Interviewer: The target is a biotin-requiring enzyme from Peptococcus, possibly just one domain of it: MTTLQMPQLSDDMTEALLCAWLVDEGAHFSAGEALYEVETDKVVAQIEADHAGTLLRQLAEAGEPVPCGADVAEVRYDDR

The starting antibody Fv, numbered sequentially along each chain, is: VH: DVQLQESGPSLVKPSQTLSLTCSVTGDSISTKTYSWIRKFPGNRLEYMGFVFYDGDTYYNPSLKSRISITRDTSKNQYYLDLNSVTTEDTATYYCANFPLKYWGQGTLVTVSA VL: DIVLTQSPATLSVTPGNSVSLSCRASQSIERQLHWYQQKSHESPRLLIKYAKRLESGIPSRFSGSGSGTDFTLSINSVETEDFGMYFCQQKYSLPFTFGGGTKLEIK

Predicted structure:
């Protein structure tokens, strides 16, 4: 199990708005698949999976501002 | 939308294997995780286990080696086998998705001589 | 296993009044506490995820609060359709476990 954190998308970013989840709890995703969408005052971005896996928990809610480094998801990555 | 339906016998004799089918429509079991839950007389709920998109499983230790969850992805069905049942396994059995948002109607299985 | 203790076992209320249902965990489960409603002859219905997140389609008179070990489900102005069983569930650690339930019934 691996916990994923809100990335820092720009040098002065302290938080981002979680706009939407793109993968449901219990769903499999591929490496490079967008897991959720975020917005800051500078960017709108989709946060992609580093590895294939299964999404286990959505720790932040759509519409919620999330600080950089805060927990966003728990995943089970597939074996290599 | 997603619909789940349990099917199988309503009466099983002690020491036999309880076998149930969950038919899933509106979603694919080859990309999602699905669960089995049961409710005993007296309103006690037990999470029995789940099966991942690739067929890997988790089983509640309380069921030890008696439980098996399997799938047939070509039929979009997953299955529960519970071995060596006793009257204490009498319960309503539910299939559900992993978040427990979509549930089947439940099927009562009675274990009786 | 993490034990969830729900109280009271039965709660009688006249429609229009508000109630609070308690769920207490045997150890901290952070916010990994979910609430379900089950009416007679129906399947459980997810009400609240992660202690306070109201599920889509659930009336706003339902709310949840708490973290750690003590959690509350509140129903503001109970309606006749709200009577039935209420269960809490933890997904903090395997095996996932349910509370023993609270029966909400008409006074």

Designer: All structures and binding effects here are computed predictions, not measurements.

Interviewer: Heavy Phe52 rests against target Thr54 and Arg76, and heavy Asp56 forms a salt bridge with that arginine. Tell me whether Phe52→Trp with Asp56→Glu affects binding.

Designer: It seems to: predicted binding weakens greatly, so the starting design remains our reference. No reliable bound arrangement emerges. Both side chains grow, which may crowd the area around Arg76, but either could be responsible.

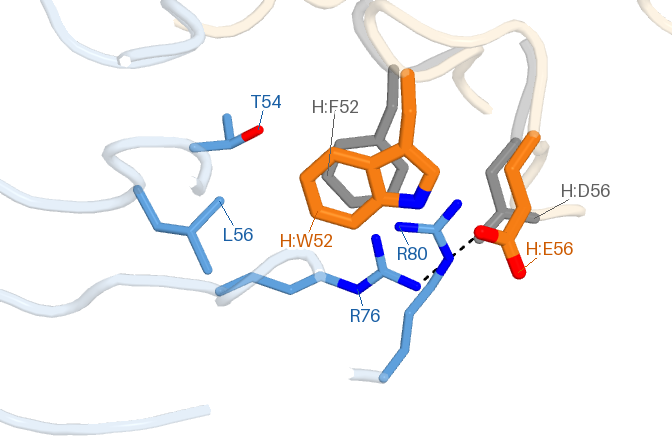
Heavy Phe52→Trp and Asp56→Glu near target Thr54, Leu56, Arg76 and Arg80, with old side chains gray, new ones orange and target residues blue. These views use one predicted model apiece and draw its polar contacts as dashes; some don't hold up in repeat predictions, and the text doesn't count them.

Interviewer: Light Gln32 hydrogen-bonds to target Arg57 and lies against it. Does the Gln32→Phe variant outperform the reference?

Designer: Yes, it is predicted to, and it becomes the reference. The ring contacts both Arg57 and Leu59 of the target. Light Arg31 gains a hydrogen bond to Leu59's backbone, and the backbones of light Lys91 and Tyr92 bond to Arg57. Covering the leucine and the arginine's hydrocarbon stem probably helps the neighboring loops settle.

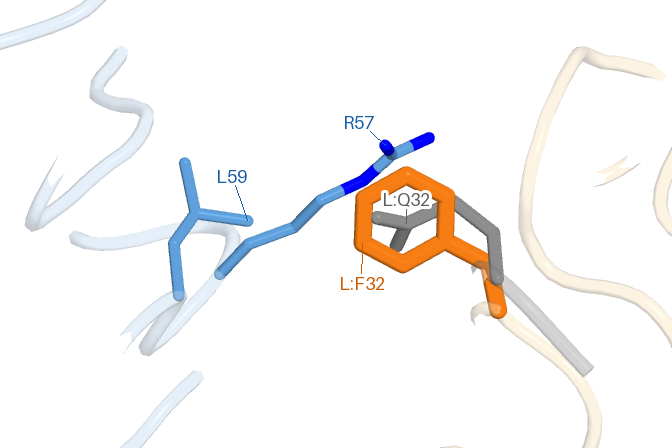
Light Gln32→Phe beside target Arg57 and Leu59.

Interviewer: Heavy Pro99 sits against target Glu25, while light Ser93 grazes target Arg57. Do Pro99→Phe and Ser93→Gly make the binder stickier?

Designer: No, far less sticky in the model, with no dependable placement on the target. We keep neither. Losing proline and adding glycine could loosen both loops, or the phenylalanine may not fit.

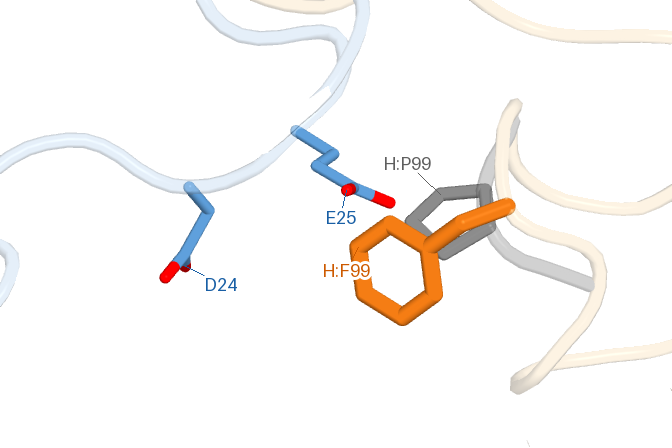
Heavy Pro99→Phe near target Asp24 and Glu25.

Interviewer: Heavy Thr33 nestles against target Gly26, bonding to it through both backbone and side chain. Light Arg31 bonds to target Leu59's backbone. What are Thr33→Gln and Arg31→Phe likely to do to binding?

Designer: Likely diminish it, so the reference stands. Gln33 keeps the packing and backbone bond but loses the side-chain bond, and Phe31 only brushes Leu59. Light Tyr50 gains a bond to target Gln58's backbone, apparently too little to compensate.

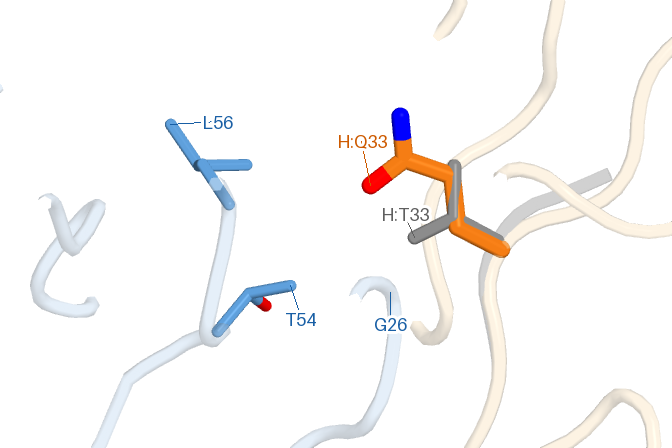
Heavy Thr33→Gln near target Gly26, Thr54 and Leu56.

Interviewer: Heavy Thr31 pairs backbone to backbone with target His28, and light Phe32 covers target Arg57 and Leu59. Is the binder improved by Thr31→Ser with Phe32→Gln?

Designer: It appears not; predicted binding worsens, and both are dropped. Ser31 preserves the backbone bond, and light Tyr50 again reaches target Gln58's backbone, but Gln32 packs only against Arg57. Uncovering Leu59 is a plausible cost, though the serine may contribute.

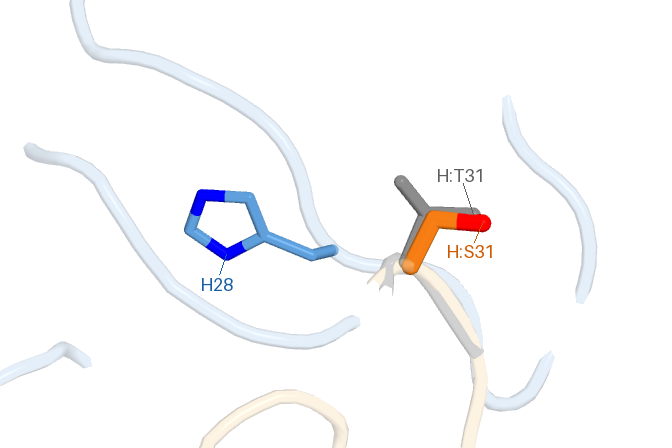
Heavy Thr31→Ser beside target His28.

Interviewer: Heavy Phe98 lies over target Gly26. Tell me whether Phe98→Tyr affects binding.

Designer: It doesn't appear to in the predictions, so phenylalanine stays. Tyrosine contacts Gly26 and also target Leu56. The shared ring probably does the work, with the hydroxyl adding little.

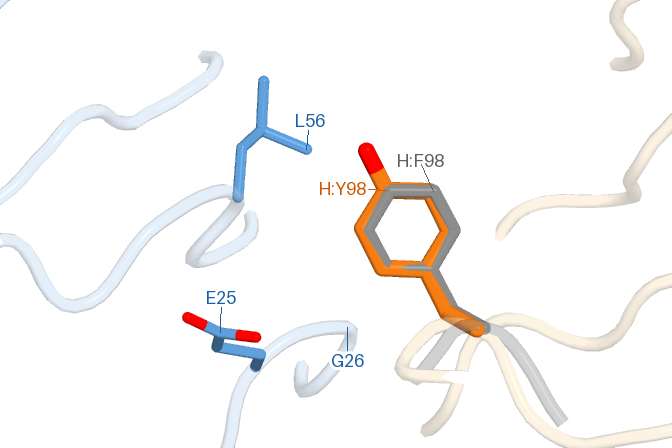
Heavy Phe98→Tyr near target Glu25, Gly26 and Leu56.

Interviewer: Take heavy Thr31, with its backbone bond to target His28, and heavy Asp56, salt-bridged to target Arg76. Does the variant with Thr31→Leu and Asp56→Gln outperform the reference?

Designer: No, they are predicted to perform alike, and the reference holds. Leu31 keeps the bond and adds packing against His28, while Gln56 hydrogen-bonds to Arg76. A neutral partner may suffice for that arginine, or a gain and a loss may cancel.

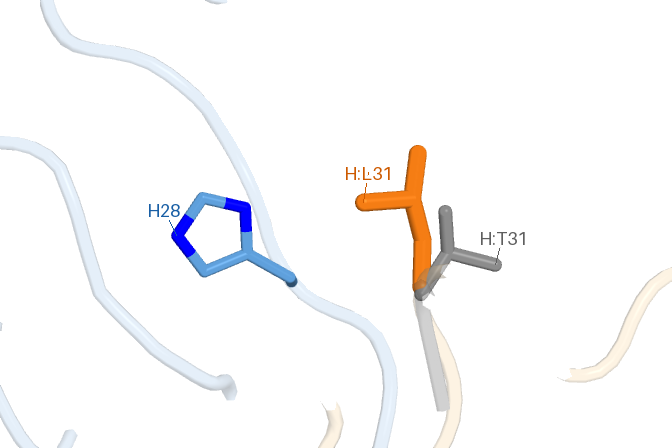
Heavy Thr31→Leu beside target His28.

Interviewer: Heavy Asp54 only skims target Arg76. Does Asp54→Leu, with heavy Thr31→Trp at the His28 backbone contact, make the binder stickier?

Designer: No, the model makes it much less sticky, so neither is kept. Trp31 retains the backbone bond, Leu54 has no lasting contact, and heavy Tyr53 loses its bond and packing with target Asp78. Either the bulky tryptophan or the nonpolar leucine might displace that tyrosine.

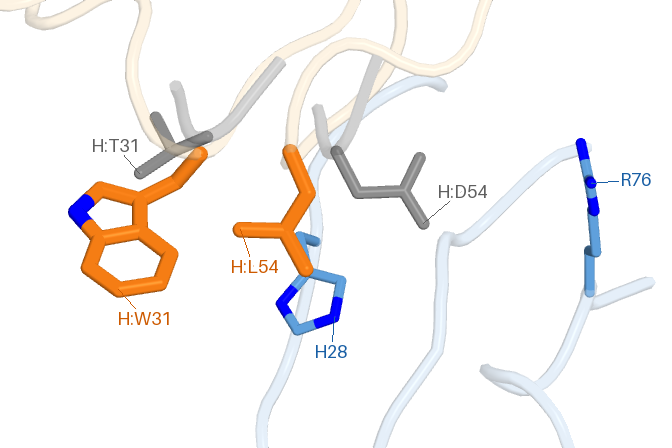
Heavy Thr31→Trp and Asp54→Leu with target His28 and Arg76.

Interviewer: Heavy Phe98 covers target Gly26, and light Phe32 covers target Arg57 and Leu59. What are Phe98→Lys and Phe32→Tyr likely to do?

Designer: Likely diminish binding sharply, and both are set aside. The model finds no convincing complex. Burying a charge where a ring lay could be costly, but the tyrosine's hydroxyl can't be cleared of blame.

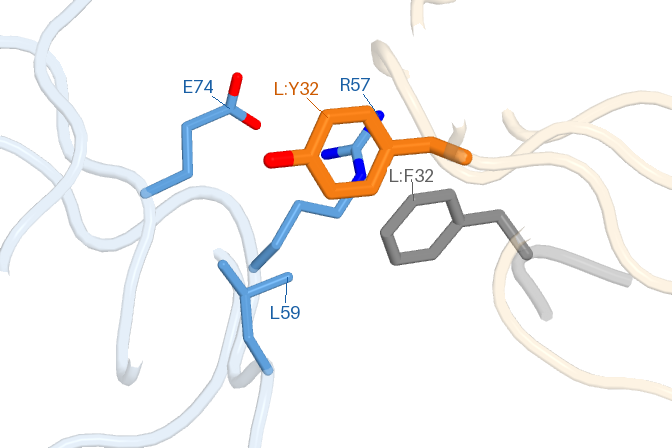
Light Phe32→Tyr near target Arg57, Leu59 and Glu74.

Interviewer: Light Arg53 bonds to target Gln58's backbone and lies against target Glu61, forming a salt bridge. Is the binder improved by Arg53→Asn, plus heavy Thr31→Val opposite target His28?

Designer: It appears not; computed binding worsens, leaving the reference in place. Val31 keeps its backbone bond. Asn53 still touches Glu61 but makes neither polar link, which suggests that arginine's reach and charge matter, although the valine isn't tested separately.

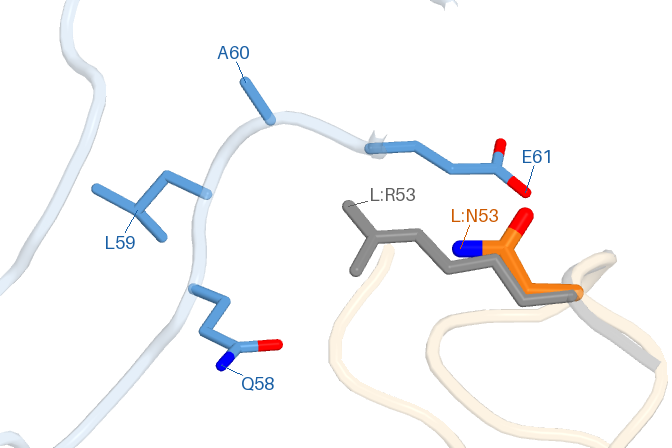
Light Arg53→Asn near target Gln58, Leu59, Ala60 and Glu61.

Interviewer: Next to heavy Thr31 and its bond to target His28, heavy Lys32 leans on target Ala27. Tell me whether Thr31→Arg with Lys32→Asn affects binding.

Designer: It seems to: predicted binding improves, and this becomes the reference. Both positions keep their contacts. Heavy Phe98 now also touches target Glu25, and light Tyr50 bonds to target Gln58's backbone. That bond also appears in weaker variants, so it hardly explains the gain, and neither change can take sole credit.

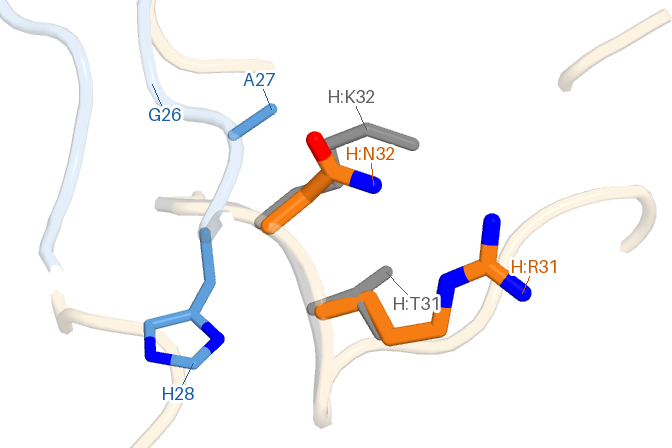
Heavy Thr31→Arg and Lys32→Asn along target Gly26, Ala27 and His28.

Interviewer: Heavy Tyr53 packs against and hydrogen-bonds to target His28 and Asp78, while light Phe32 lies on target Arg57 and Leu59. Does the variant with Tyr53→Ser and Phe32→Trp outperform the reference?

Designer: No, it underperforms in the model, and we keep neither. Trp32 holds the same partners, but Ser53 merely grazes target His28 and Thr54. Heavy Asp54 gains a salt bridge to target Arg76, while light Tyr50 loses its Gln58 bond. Serine is probably too short to stand in for tyrosine, though tryptophan may also cost something.

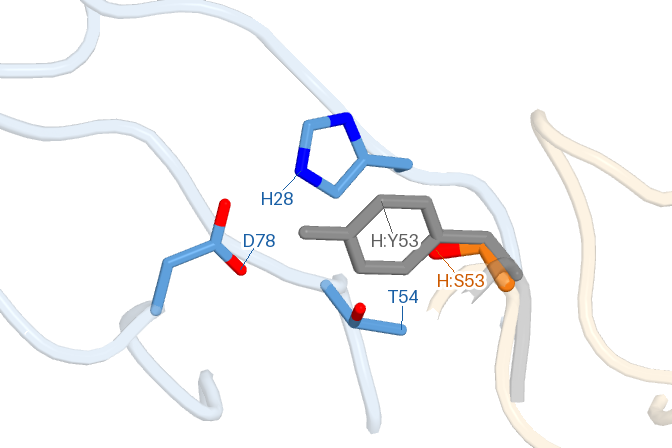
Heavy Tyr53→Ser near target His28, Thr54 and Asp78.

Interviewer: Heavy Asp54 has no stable target contact in the reference, and light Ser93 brushes target Arg57. Do Asp54→Asn and Ser93→Asp make the binder stickier?

Designer: Yes, stickier by prediction, and both enter the reference. The contacts don't explain it: Asn54 still has no stable partner, Asp93 still only brushes Arg57, and heavy Phe98 loses touch with target Glu25. Longer-range attraction between Asp93 and Arg57 is one possibility.

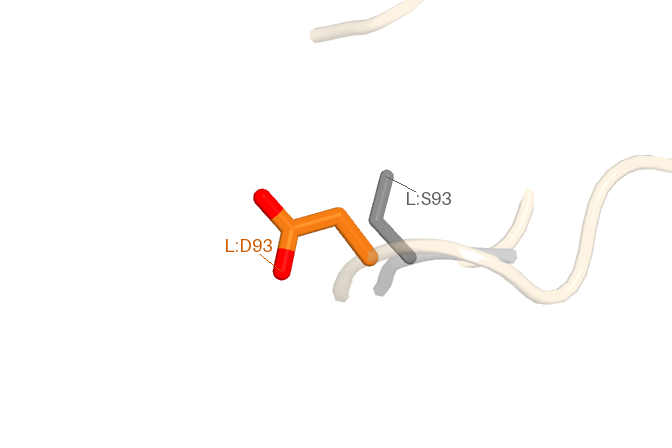
Light Ser93→Asp, with no target residue close enough to be drawn.

Interviewer: Light Arg53 now bonds to the backbones of target Gln58 and Leu59, besides packing and pairing with target Glu61. What's Arg53→Lys likely to do to binding?

Designer: Likely diminish it, so arginine stays. Lysine makes no persistent contact, and light Lys49 loses its salt bridge to target Glu25. Positive charge alone seems insufficient. Arginine's broad tip can donate hydrogen bonds to several partners across this loop, an arrangement that neither lysine nor asparagine reproduces.

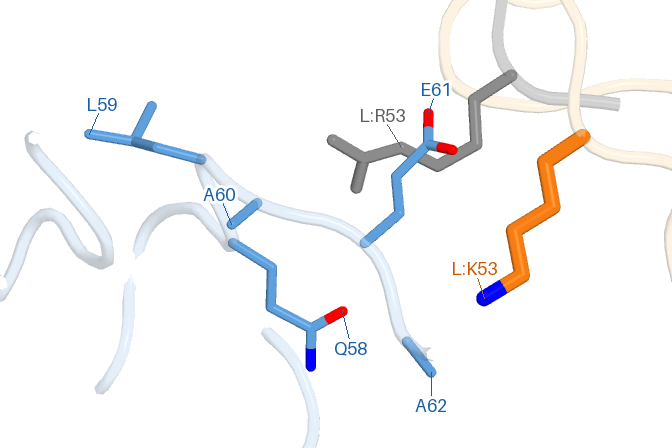
Light Arg53→Lys near target Gln58, Leu59, Ala60, Glu61 and Ala62.

Interviewer: Light Tyr92 bonds to target Arg57 through its own backbone. Is the binder improved by Tyr92→Phe?

Designer: It appears not; predicted binding is about the same, and tyrosine stays. Phe92 makes the same bond, which presumably has no need of the hydroxyl.

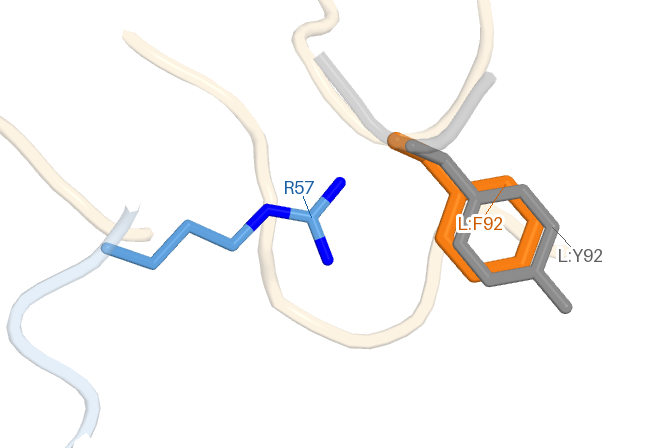
Light Tyr92→Phe beside target Arg57.

Interviewer: Heavy Phe52 rests against target Thr54 and Arg76. Tell me whether Phe52→Ile affects binding.

Designer: It seems to: predicted binding weakens greatly, and phenylalanine stays. Isoleucine holds no steady contact, heavy Tyr53 stops packing against target Asp78, and heavy Asp56 loses its salt bridge to Arg76. A flat ring of this size probably supports the whole patch, since the variant containing tryptophan also fares badly.

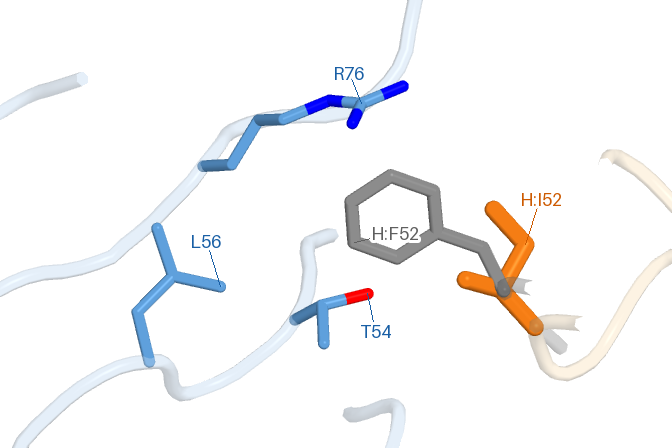
Heavy Phe52→Ile near target Thr54, Leu56 and Arg76.

Interviewer: Which design comes out best overall?

Designer: The one carrying heavy Thr31→Arg, Lys32→Asn and Asp54→Asn with light Gln32→Phe and Ser93→Asp. It is predicted to bind far better than the start, with a confidently modelled interface: VH: DVQLQESGPSLVKPSQTLSLTCSVTGDSISRNTYSWIRKFPGNRLEYMGFVFYNGDTYYNPSLKSRISITRDTSKNQYYLDLNSVTTEDTATYYCANFPLKYWGQGTLVTVSA VL: DIVLTQSPATLSVTPGNSVSLSCRASQSIERFLHWYQQKSHESPRLLIKYAKRLESGIPSRFSGSGSGTDFTLSINSVETEDFGMYFCQQKYDLPFTFGGGTKLEIK

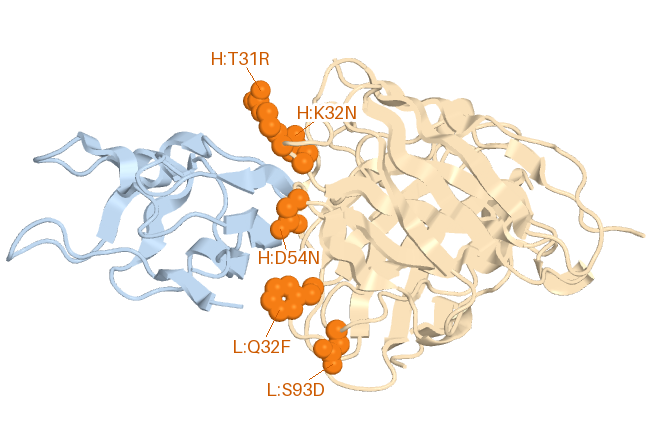
The whole final complex, with the target pale blue, the binder pale orange and side chains that differ from the start as orange spheres.

Interviewer: So what does this target want from a binder?

Designer: The predictions favor backbone pairing with target Gly26 and His28 through heavy positions 33 and 31. Threonine at 33 adds a side-chain bond, while the bond at 31 survives every substitution tried. Aromatic rings carry much of the packing: heavy Phe52 on target Thr54 and Arg76, heavy Tyr53 on His28 and Asp78, phenylalanine or tyrosine at heavy 98 over Gly26, and light Phe32 across Arg57 and Leu59.

Polar contacts complete the interface. The model prefers arginine at light 53 for the target's Gln58 to Glu61 stretch, and a hydrogen-bonding partner for Arg76 at heavy 56. Light Lys49 and Tyr50 meet target Glu25, light Arg31 reaches Leu59's backbone, and the backbones of light 91 and 92 hold Arg57. Heavy Arg31 with Asn32, and heavy Asn54 with light Asp93, are favored as pairs.

The clearest things to avoid are isoleucine at heavy 52 and lysine at light 53, each predicted to weaken binding by itself. Replacing heavy Pro99, shrinking heavy Tyr53, putting a charge at heavy 98 or leucine at heavy 54 also looks risky, though that evidence comes only from paired changes.